# Substitutions in a minibinder designed against TsaE

The target was the tRNA threonylcarbamoyladenosine biosynthesis protein TsaE from Pseudomonadota: MKPLAEFLLPDEEAGRRFGARLGLCLRPGMTVLLQGPVGAGKSHLARAAIRALAGEAVDVPSPTFTLVQTYETPQGEVWHADLYRLGDAGEVAELGLADAMGRDILLIEWPDRLGDYTPTDAITVTLAYEGEGRRLAISGAAEGLLACLEGSA

The starting binder had 88 residues: MPRVNEIKLPGEGGVTDEEFKEEFRKWLEDLPNASLEEKKEHIRILRSFLEYLLSGDKPERHVYFIAVRVLNEFFKKNPEIRKLFYSV

Folding the sequences together gives this model.
């Protein structure tokens, strides 16, 4: 998949700051697929985005016991999902994710588990190791998001 | 208040999904009234209950998803309990 944009994140603080910028640019209806290897910073990025939307004091734990956590924000509901332990794609509907797509803001880790539920207008954010830092790539239906992130629009 | 794993699961003695859902919701509604130490103990048991369900076969996983959807709605109304849930 050819990215629309790439960003270099030299350290964790750069990741946190980028995540916060990302969060402030998210709007209802956006589904963000967080891809990358274990430890690449997907949860760190998601946490920063949600805190930017919901308030810096909000605790955003990894959804280890619930697979999904939801948050009330000024932009509506935000869903943070980690699908690593999802059994099959039929369970996507049981979590309520299918109904939320297109309506709420979704940040989904391990999105390959979505199978045919994957929205055609999803935004893919891919984190990869690059030296001691990370490279972040944005692809998919991300033109509006990127205009916001770049501030050039 | 009873431990969450004492709630009868769907299929036990004719319990339905909706009956389980309502009993679990009632159980959650009582949780904020417990003392801090009782909350922590009940939360540890709740986490173990969810892990048991998620690690099971289709019937257990089905109950897991019912429970998680109720729990997420509860957490939105009770963010202090959500904070405690992930801190114990």

The target site comprised loop residues between Val58 and Leu67, strand residues Val68 to Glu72 and Glu77, the Arg85 to Asp88 loop, and helical Glu91, Glu94 and Leu95. The binder faced it with helices 2, 3 and 4. All structures were predicted, and every effect on binding is a computed judgement of the interface, not a measurement. Each design was made from the running best and compared with it.

## Design 1: Arg47 to Gln, Val68 to Thr, Asn72 to Asp

The modelled interface improved, making this the running best. Gln47 in helix 2 still lay against target Phe65, and Thr68 in helix 3 against target Thr66. Asp72 traded hydrogen bonds with the target's Val68 backbone and Gln69 for bonds to Thr70, which binder Lys76 also engaged. Better polar pairing along the strand may have helped, although no substitution was tested alone.

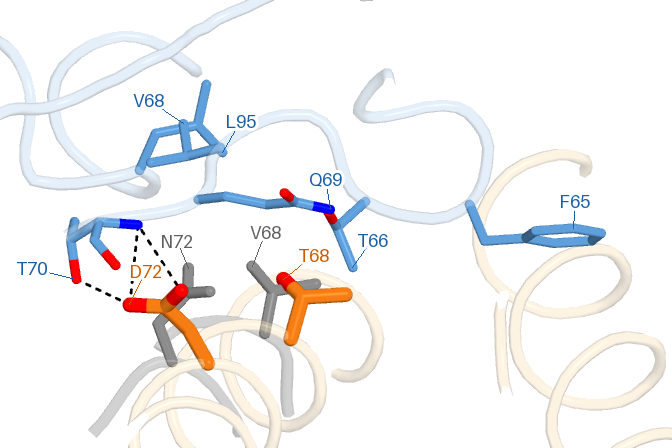
Asn72 to Asp and Val68 to Thr near target Thr66, Gln69 and Thr70, with old side chains gray, new ones orange and target residues blue. These views use one predicted model apiece and draw its polar contacts as dashes; some don't hold up in repeat predictions, and the text doesn't count them.

## Design 2: Lys58 to Ser, Tyr64 to Trp, Lys83 to Glu

Here the modelled interface deteriorated sharply. Ser58 in helix 3 lost the salt bridge to target Asp88, and Glu83 in helix 4 scarcely reached target Asp59. Trp64 covered more of the target but gave up tyrosine's hydrogen bond to the Leu67 backbone. Binder Arg61 and His62 also lost hydrogen bonds, so the extra packing apparently could not offset the polar losses.

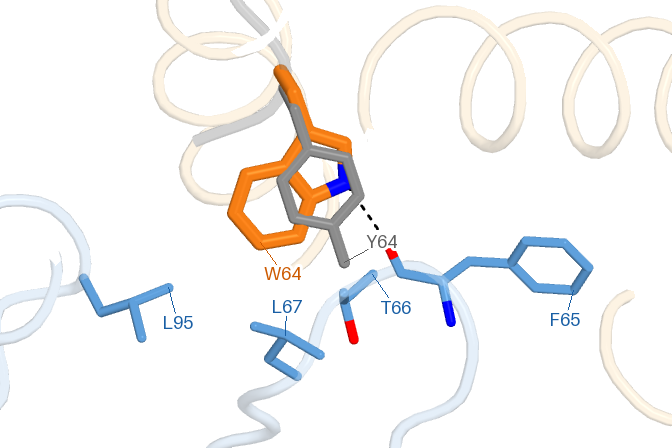
Tyr64 to Trp beside target Phe65, Thr66, Leu67 and Leu95.

## Design 3: Leu54 to Gln, Arg61 to Asn, His62 to Arg

A large deterioration of the modelled interface followed, leaving no reliable binding pose. Leu54 had rested on target Arg85, and His62 had hydrogen-bonded to target Glu94. Arg61 had linked the target's Arg85 backbone and Glu91, a role for which short, neutral asparagine seems poorly suited.

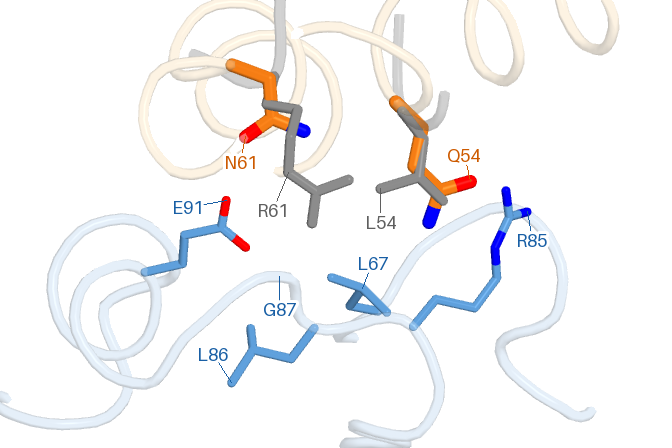
Arg61 to Asn and Leu54 to Gln, overlaid on the earlier pose near target Leu67, Arg85 and Glu91.

## Design 4: Glu51 to Arg, Arg61 to Leu, Arg82 to Trp

The modelled interface deteriorated severely, and the binder's placement became uncertain. Arg51 put a positive charge where glutamate had paired with target Arg85, while Leu61 could form no salt bridge with target Glu91. Trp82 replaced an arginine that had bonded to the target's Asp59 backbone and contacted Pro61 and Tyr71. Any of these could have contributed.

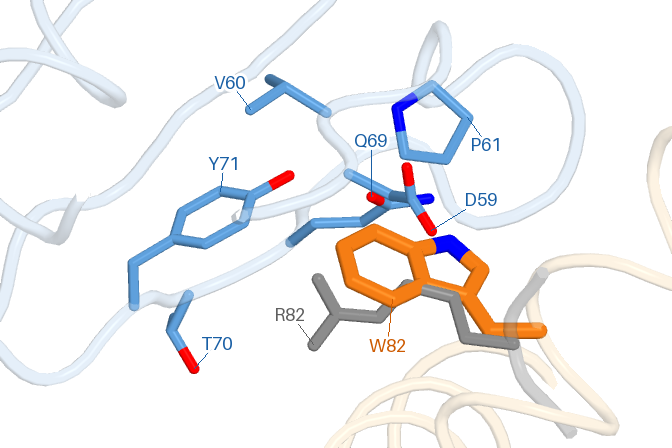
Arg82 to Trp near target Asp59, Pro61 and Tyr71.

## Design 5: Leu54 to Asp, Tyr64 to Leu, Thr68 to Gln

This combination caused the modelled interface to deteriorate markedly. Asp54 formed a salt bridge with target Arg85, but binder Glu51 and Ser55 lost their bonds to it, suggesting competition for one partner. Leu64 only grazed the target's Phe65 and Leu67, whose backbone tyrosine had bonded. Gln68 gained a hydrogen bond to that Leu67 backbone.

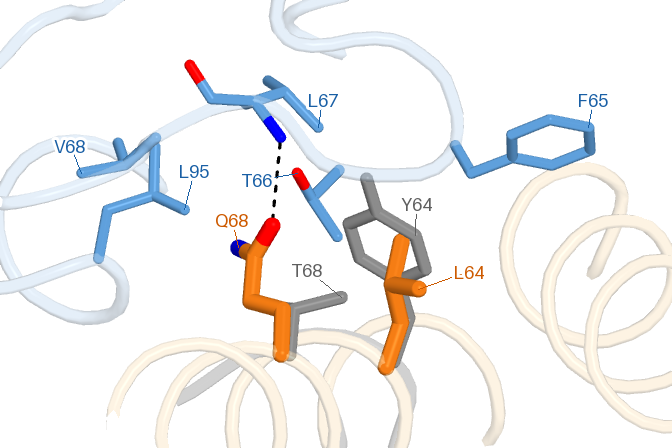
Thr68 to Gln and Tyr64 to Leu beside target Phe65, Thr66 and Leu67.

## Design 6: Glu51 to Asp, Arg61 to Met, Phe65 to Trp

The modelled interface again deteriorated greatly, with no dependable pose. Asp51 kept its charge but had less reach toward target Arg85, and Met61 lacked a charge for target Glu91. Binder Phe65 had nestled against target Glu91, Glu94 and Leu95, where tryptophan may have fitted less well.

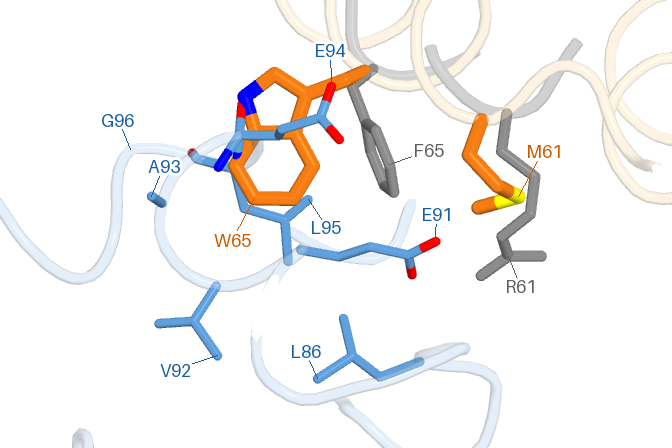
Phe65 to Trp and Arg61 to Met, overlaid on the earlier pose near target Glu91, Glu94 and Leu95.

## Design 7: Leu50 to Val, Phe65 to Tyr, Lys83 to Glu

The result was a steep deterioration of the modelled interface. Val50 made firmer contact with target Phe65, and Tyr65 retained its packing while adding a hydrogen bond to target Glu91. However, binder Lys58 and His62 lost their bonds to target Asp88 and Glu94, and Glu83 sat against the like-charged target Asp59. These costs plausibly outweighed the gains.

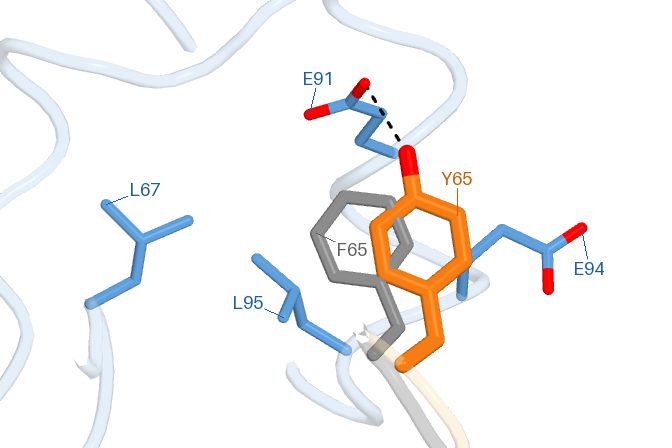
Phe65 to Tyr among target Leu67, Glu91, Glu94 and Leu95.

## Design 8: Leu50 to Asn, Lys58 to Glu, Arg61 to Glu

The modelled interface deteriorated drastically, and no pose could be trusted. Leu50 had only brushed target Phe65, whereas Lys58 and Arg61 had paired with target Asp88 and Glu91. Reversing both charges probably turned attraction into repulsion.

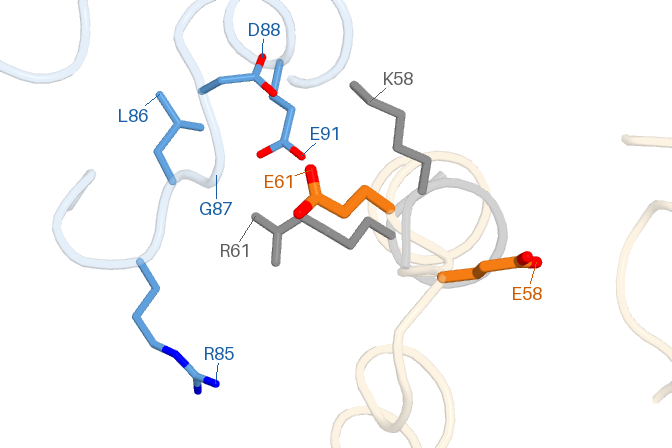
Arg61 to Glu and Lys58 to Glu, overlaid on the earlier pose near target Arg85, Asp88 and Glu91.

## Design 9: Tyr64 to Ser, Asp72 to Asn, Tyr86 to Phe

With these substitutions the modelled interface improved, and all were carried into the new running best. Ser64 had no persistent target contact, but binder Leu50 now packed against target Phe65, and Leu54 against Leu67. The smaller side chain may have let helix 2 settle closer. The restored Asn72 bonded to the backbone of target Val68 and Thr70. Phe86 in helix 4 lost tyrosine's hydrogen bond to target Gln69 but still lay against it and Pro61. The individual contributions were unresolved.

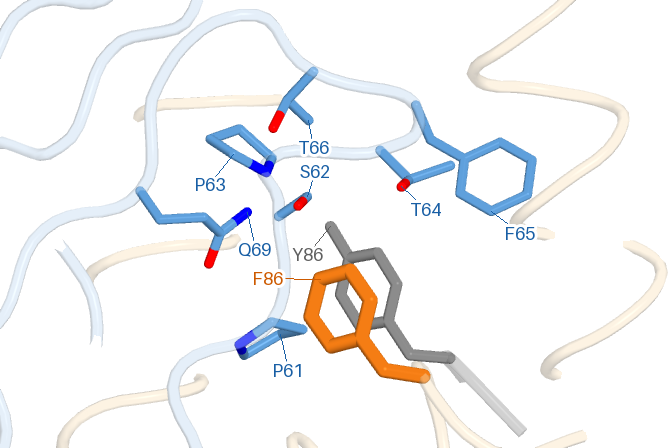
Tyr86 to Phe beside target Pro61 and Gln69.

## Design 10: Trp27 to Phe, Asp30 to Glu, Phe74 to Tyr

The modelled interface was essentially unchanged, and design 9 remained the running best. Positions 27 and 30 in helix 1 and 74 in helix 3 had no lasting target contact before or after. Binder Asn72 and Arg82 lost bonds to the target's Thr70 backbone, with Arg82 turning to Asp59 and Tyr71.

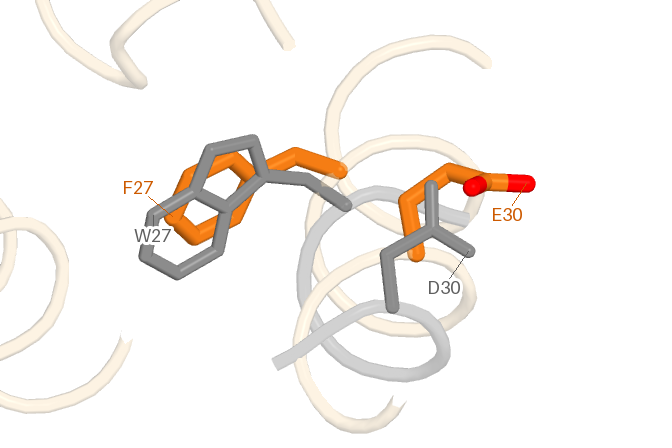
Trp27 to Phe and Asp30 to Glu, with no target residue close enough to draw.

## Design 11: Pro2 to Lys, Pro10 to Ser, Ile81 to Val

These substitutions left the modelled interface about the same and were not retained. Neither the two loop positions nor position 81 in helix 4 engaged the target steadily. The hydrogen bonds shifted as in design 10, suggesting two comparable arrangements.

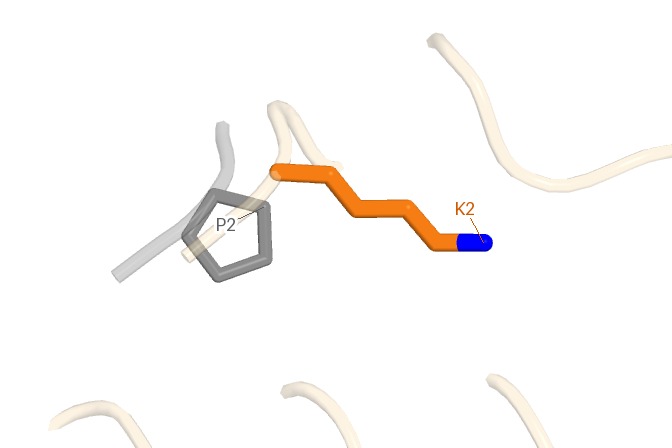
Pro2 to Lys, with no target residue near enough to show.

## Design 12: Arg61 to Lys, Phe65 to Gly, Lys76 to Gly

The modelled interface deteriorated heavily and lacked a credible pose. Lys61 preserved the charge but not arginine's broad hydrogen-bonding group. Glycine removed the ring lying against target Leu95 and the lysine that engaged target Thr70, Tyr71 and Glu77. It may also have destabilized helix 3.

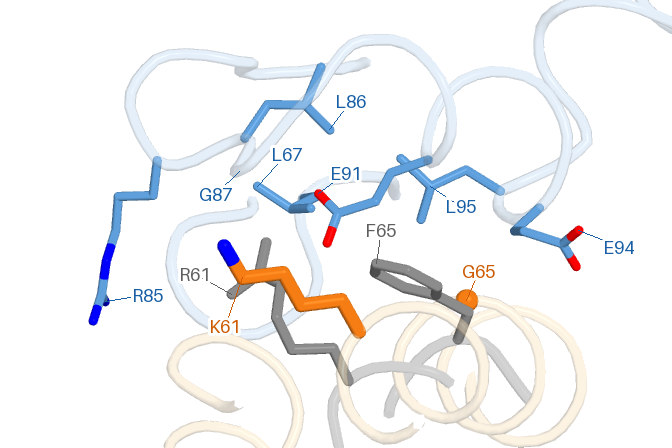
Arg61 to Lys and Phe65 to Gly near target Arg85, Glu91, Glu94 and Leu95.

## Design 13: Gln47 to Ile, Phe75 to Thr, Lys83 to Arg

A pronounced deterioration of the modelled interface resulted. Ile47 still contacted target Phe65, Thr75 skimmed target Gln69 as phenylalanine had, and Arg83 gained a salt bridge to target Asp59. These contacts did not explain the outcome.

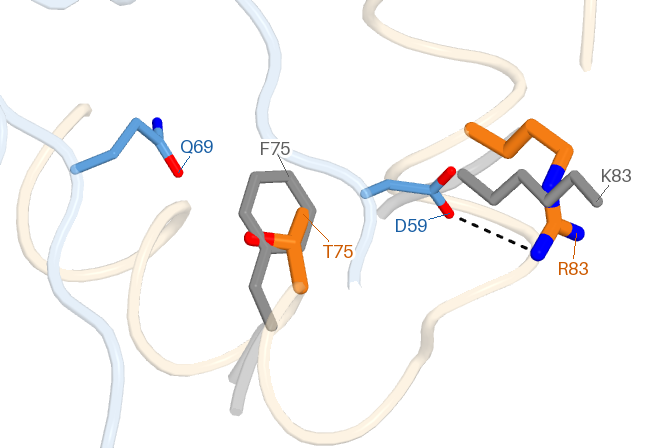
Lys83 to Arg and Phe75 to Thr near target Asp59 and Gln69.

## Design 14: Glu51 to Thr, Phe65 to His, Lys76 to Gly

The modelled interface deteriorated substantially, with the pose left in doubt. Thr51 and Gly76 could not maintain the salt bridges to target Arg85 and Glu77. His65 offered a smaller, more polar ring, probably a poorer partner for target Leu95.

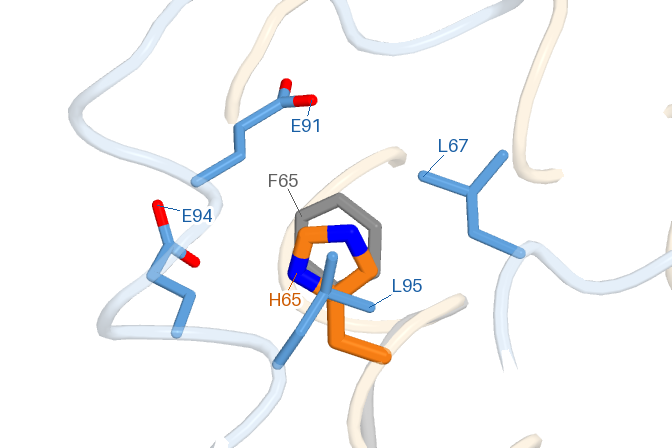
Phe65 to His, overlaid on the earlier pose near target Glu91, Glu94 and Leu95.

## Design 15: Lys58 to Arg, Arg69 to Glu, Phe86 to Trp

The modelled interface deteriorated, though less severely. Despite its charge, Arg58 did not keep the salt bridge to target Asp88. Glu69 lost a marginal contact with target Leu95 and added negative charge near an acidic surface. Trp86 extended its packing to target Phe65, apparently without compensating.

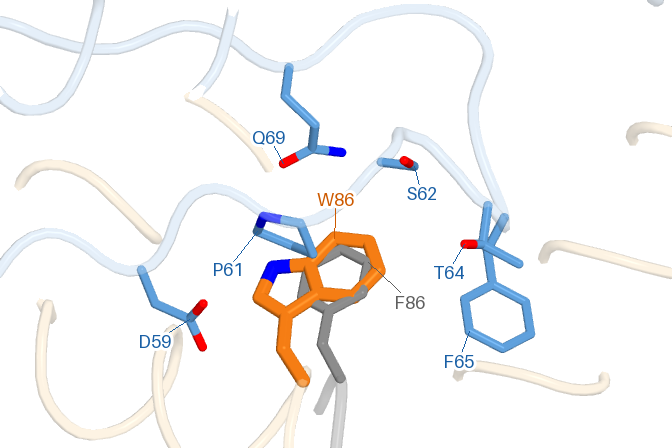
Phe86 to Trp beside target Pro61, Phe65 and Gln69.

## Design 16: Ser55 to Trp, Asn72 to His, Lys76 to Asn

The modelled interface deteriorated strongly, and no convincing pose emerged. Bulky Trp55 replaced a serine bonded to target Arg85. His72 may have fitted the target's strand backbone less well than asparagine, and Asn76 lacked the charge to pair with target Glu77.

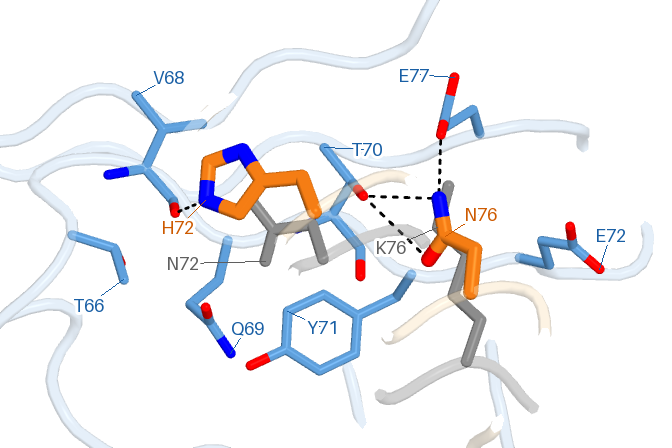
Asn72 to His and Lys76 to Asn near target Val68, Thr70 and Glu77.

## The final binder and the target's preferences

Design 9 was the best overall, with a confidently modelled interface that was greatly improved over the start. It retained Arg47 to Gln, Tyr64 to Ser, Val68 to Thr and Tyr86 to Phe.

Final sequence: MPRVNEIKLPGEGGVTDEEFKEEFRKWLEDLPNASLEEKKEHIRILQSFLEYLLSGDKPERHVSFIATRVLNEFFKKNPEIRKLFFSV

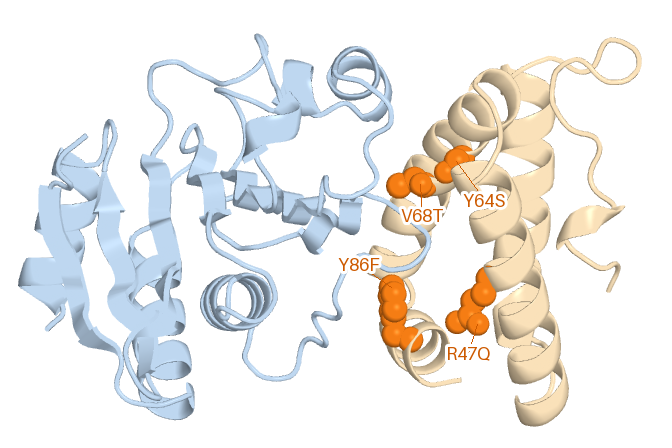
The final complex, with the target pale blue, the binder pale orange and side chains differing from the start as orange spheres.

Because substitutions came in groups, preferences at single positions remain inferences. The predictions favored binder Lys58, Arg61 and Lys76 opposite target Asp88, Glu91 and Glu77, with His62 bonding to Glu94. Target Arg85 was best served by binder Glu51, Ser55 and nonpolar Leu54. Binder Phe65 suited the surface around target Leu95, while Gln47, Leu50 and Phe85 gathered around the target's own Phe65. A small Ser64, Thr68 against target Thr66, Asn72 along the strand backbone, Arg82 by Tyr71 and Phe86 on Pro61 completed the binder's interface.

The predictions disfavored designs that removed or reversed the paired charges, replaced Arg61 or binder Phe65 even conservatively, put tryptophan or leucine at position 64, or placed glutamate at 83 near target Asp59. Added contacts did not reliably help, and the substitutions tried away from the interface made little difference.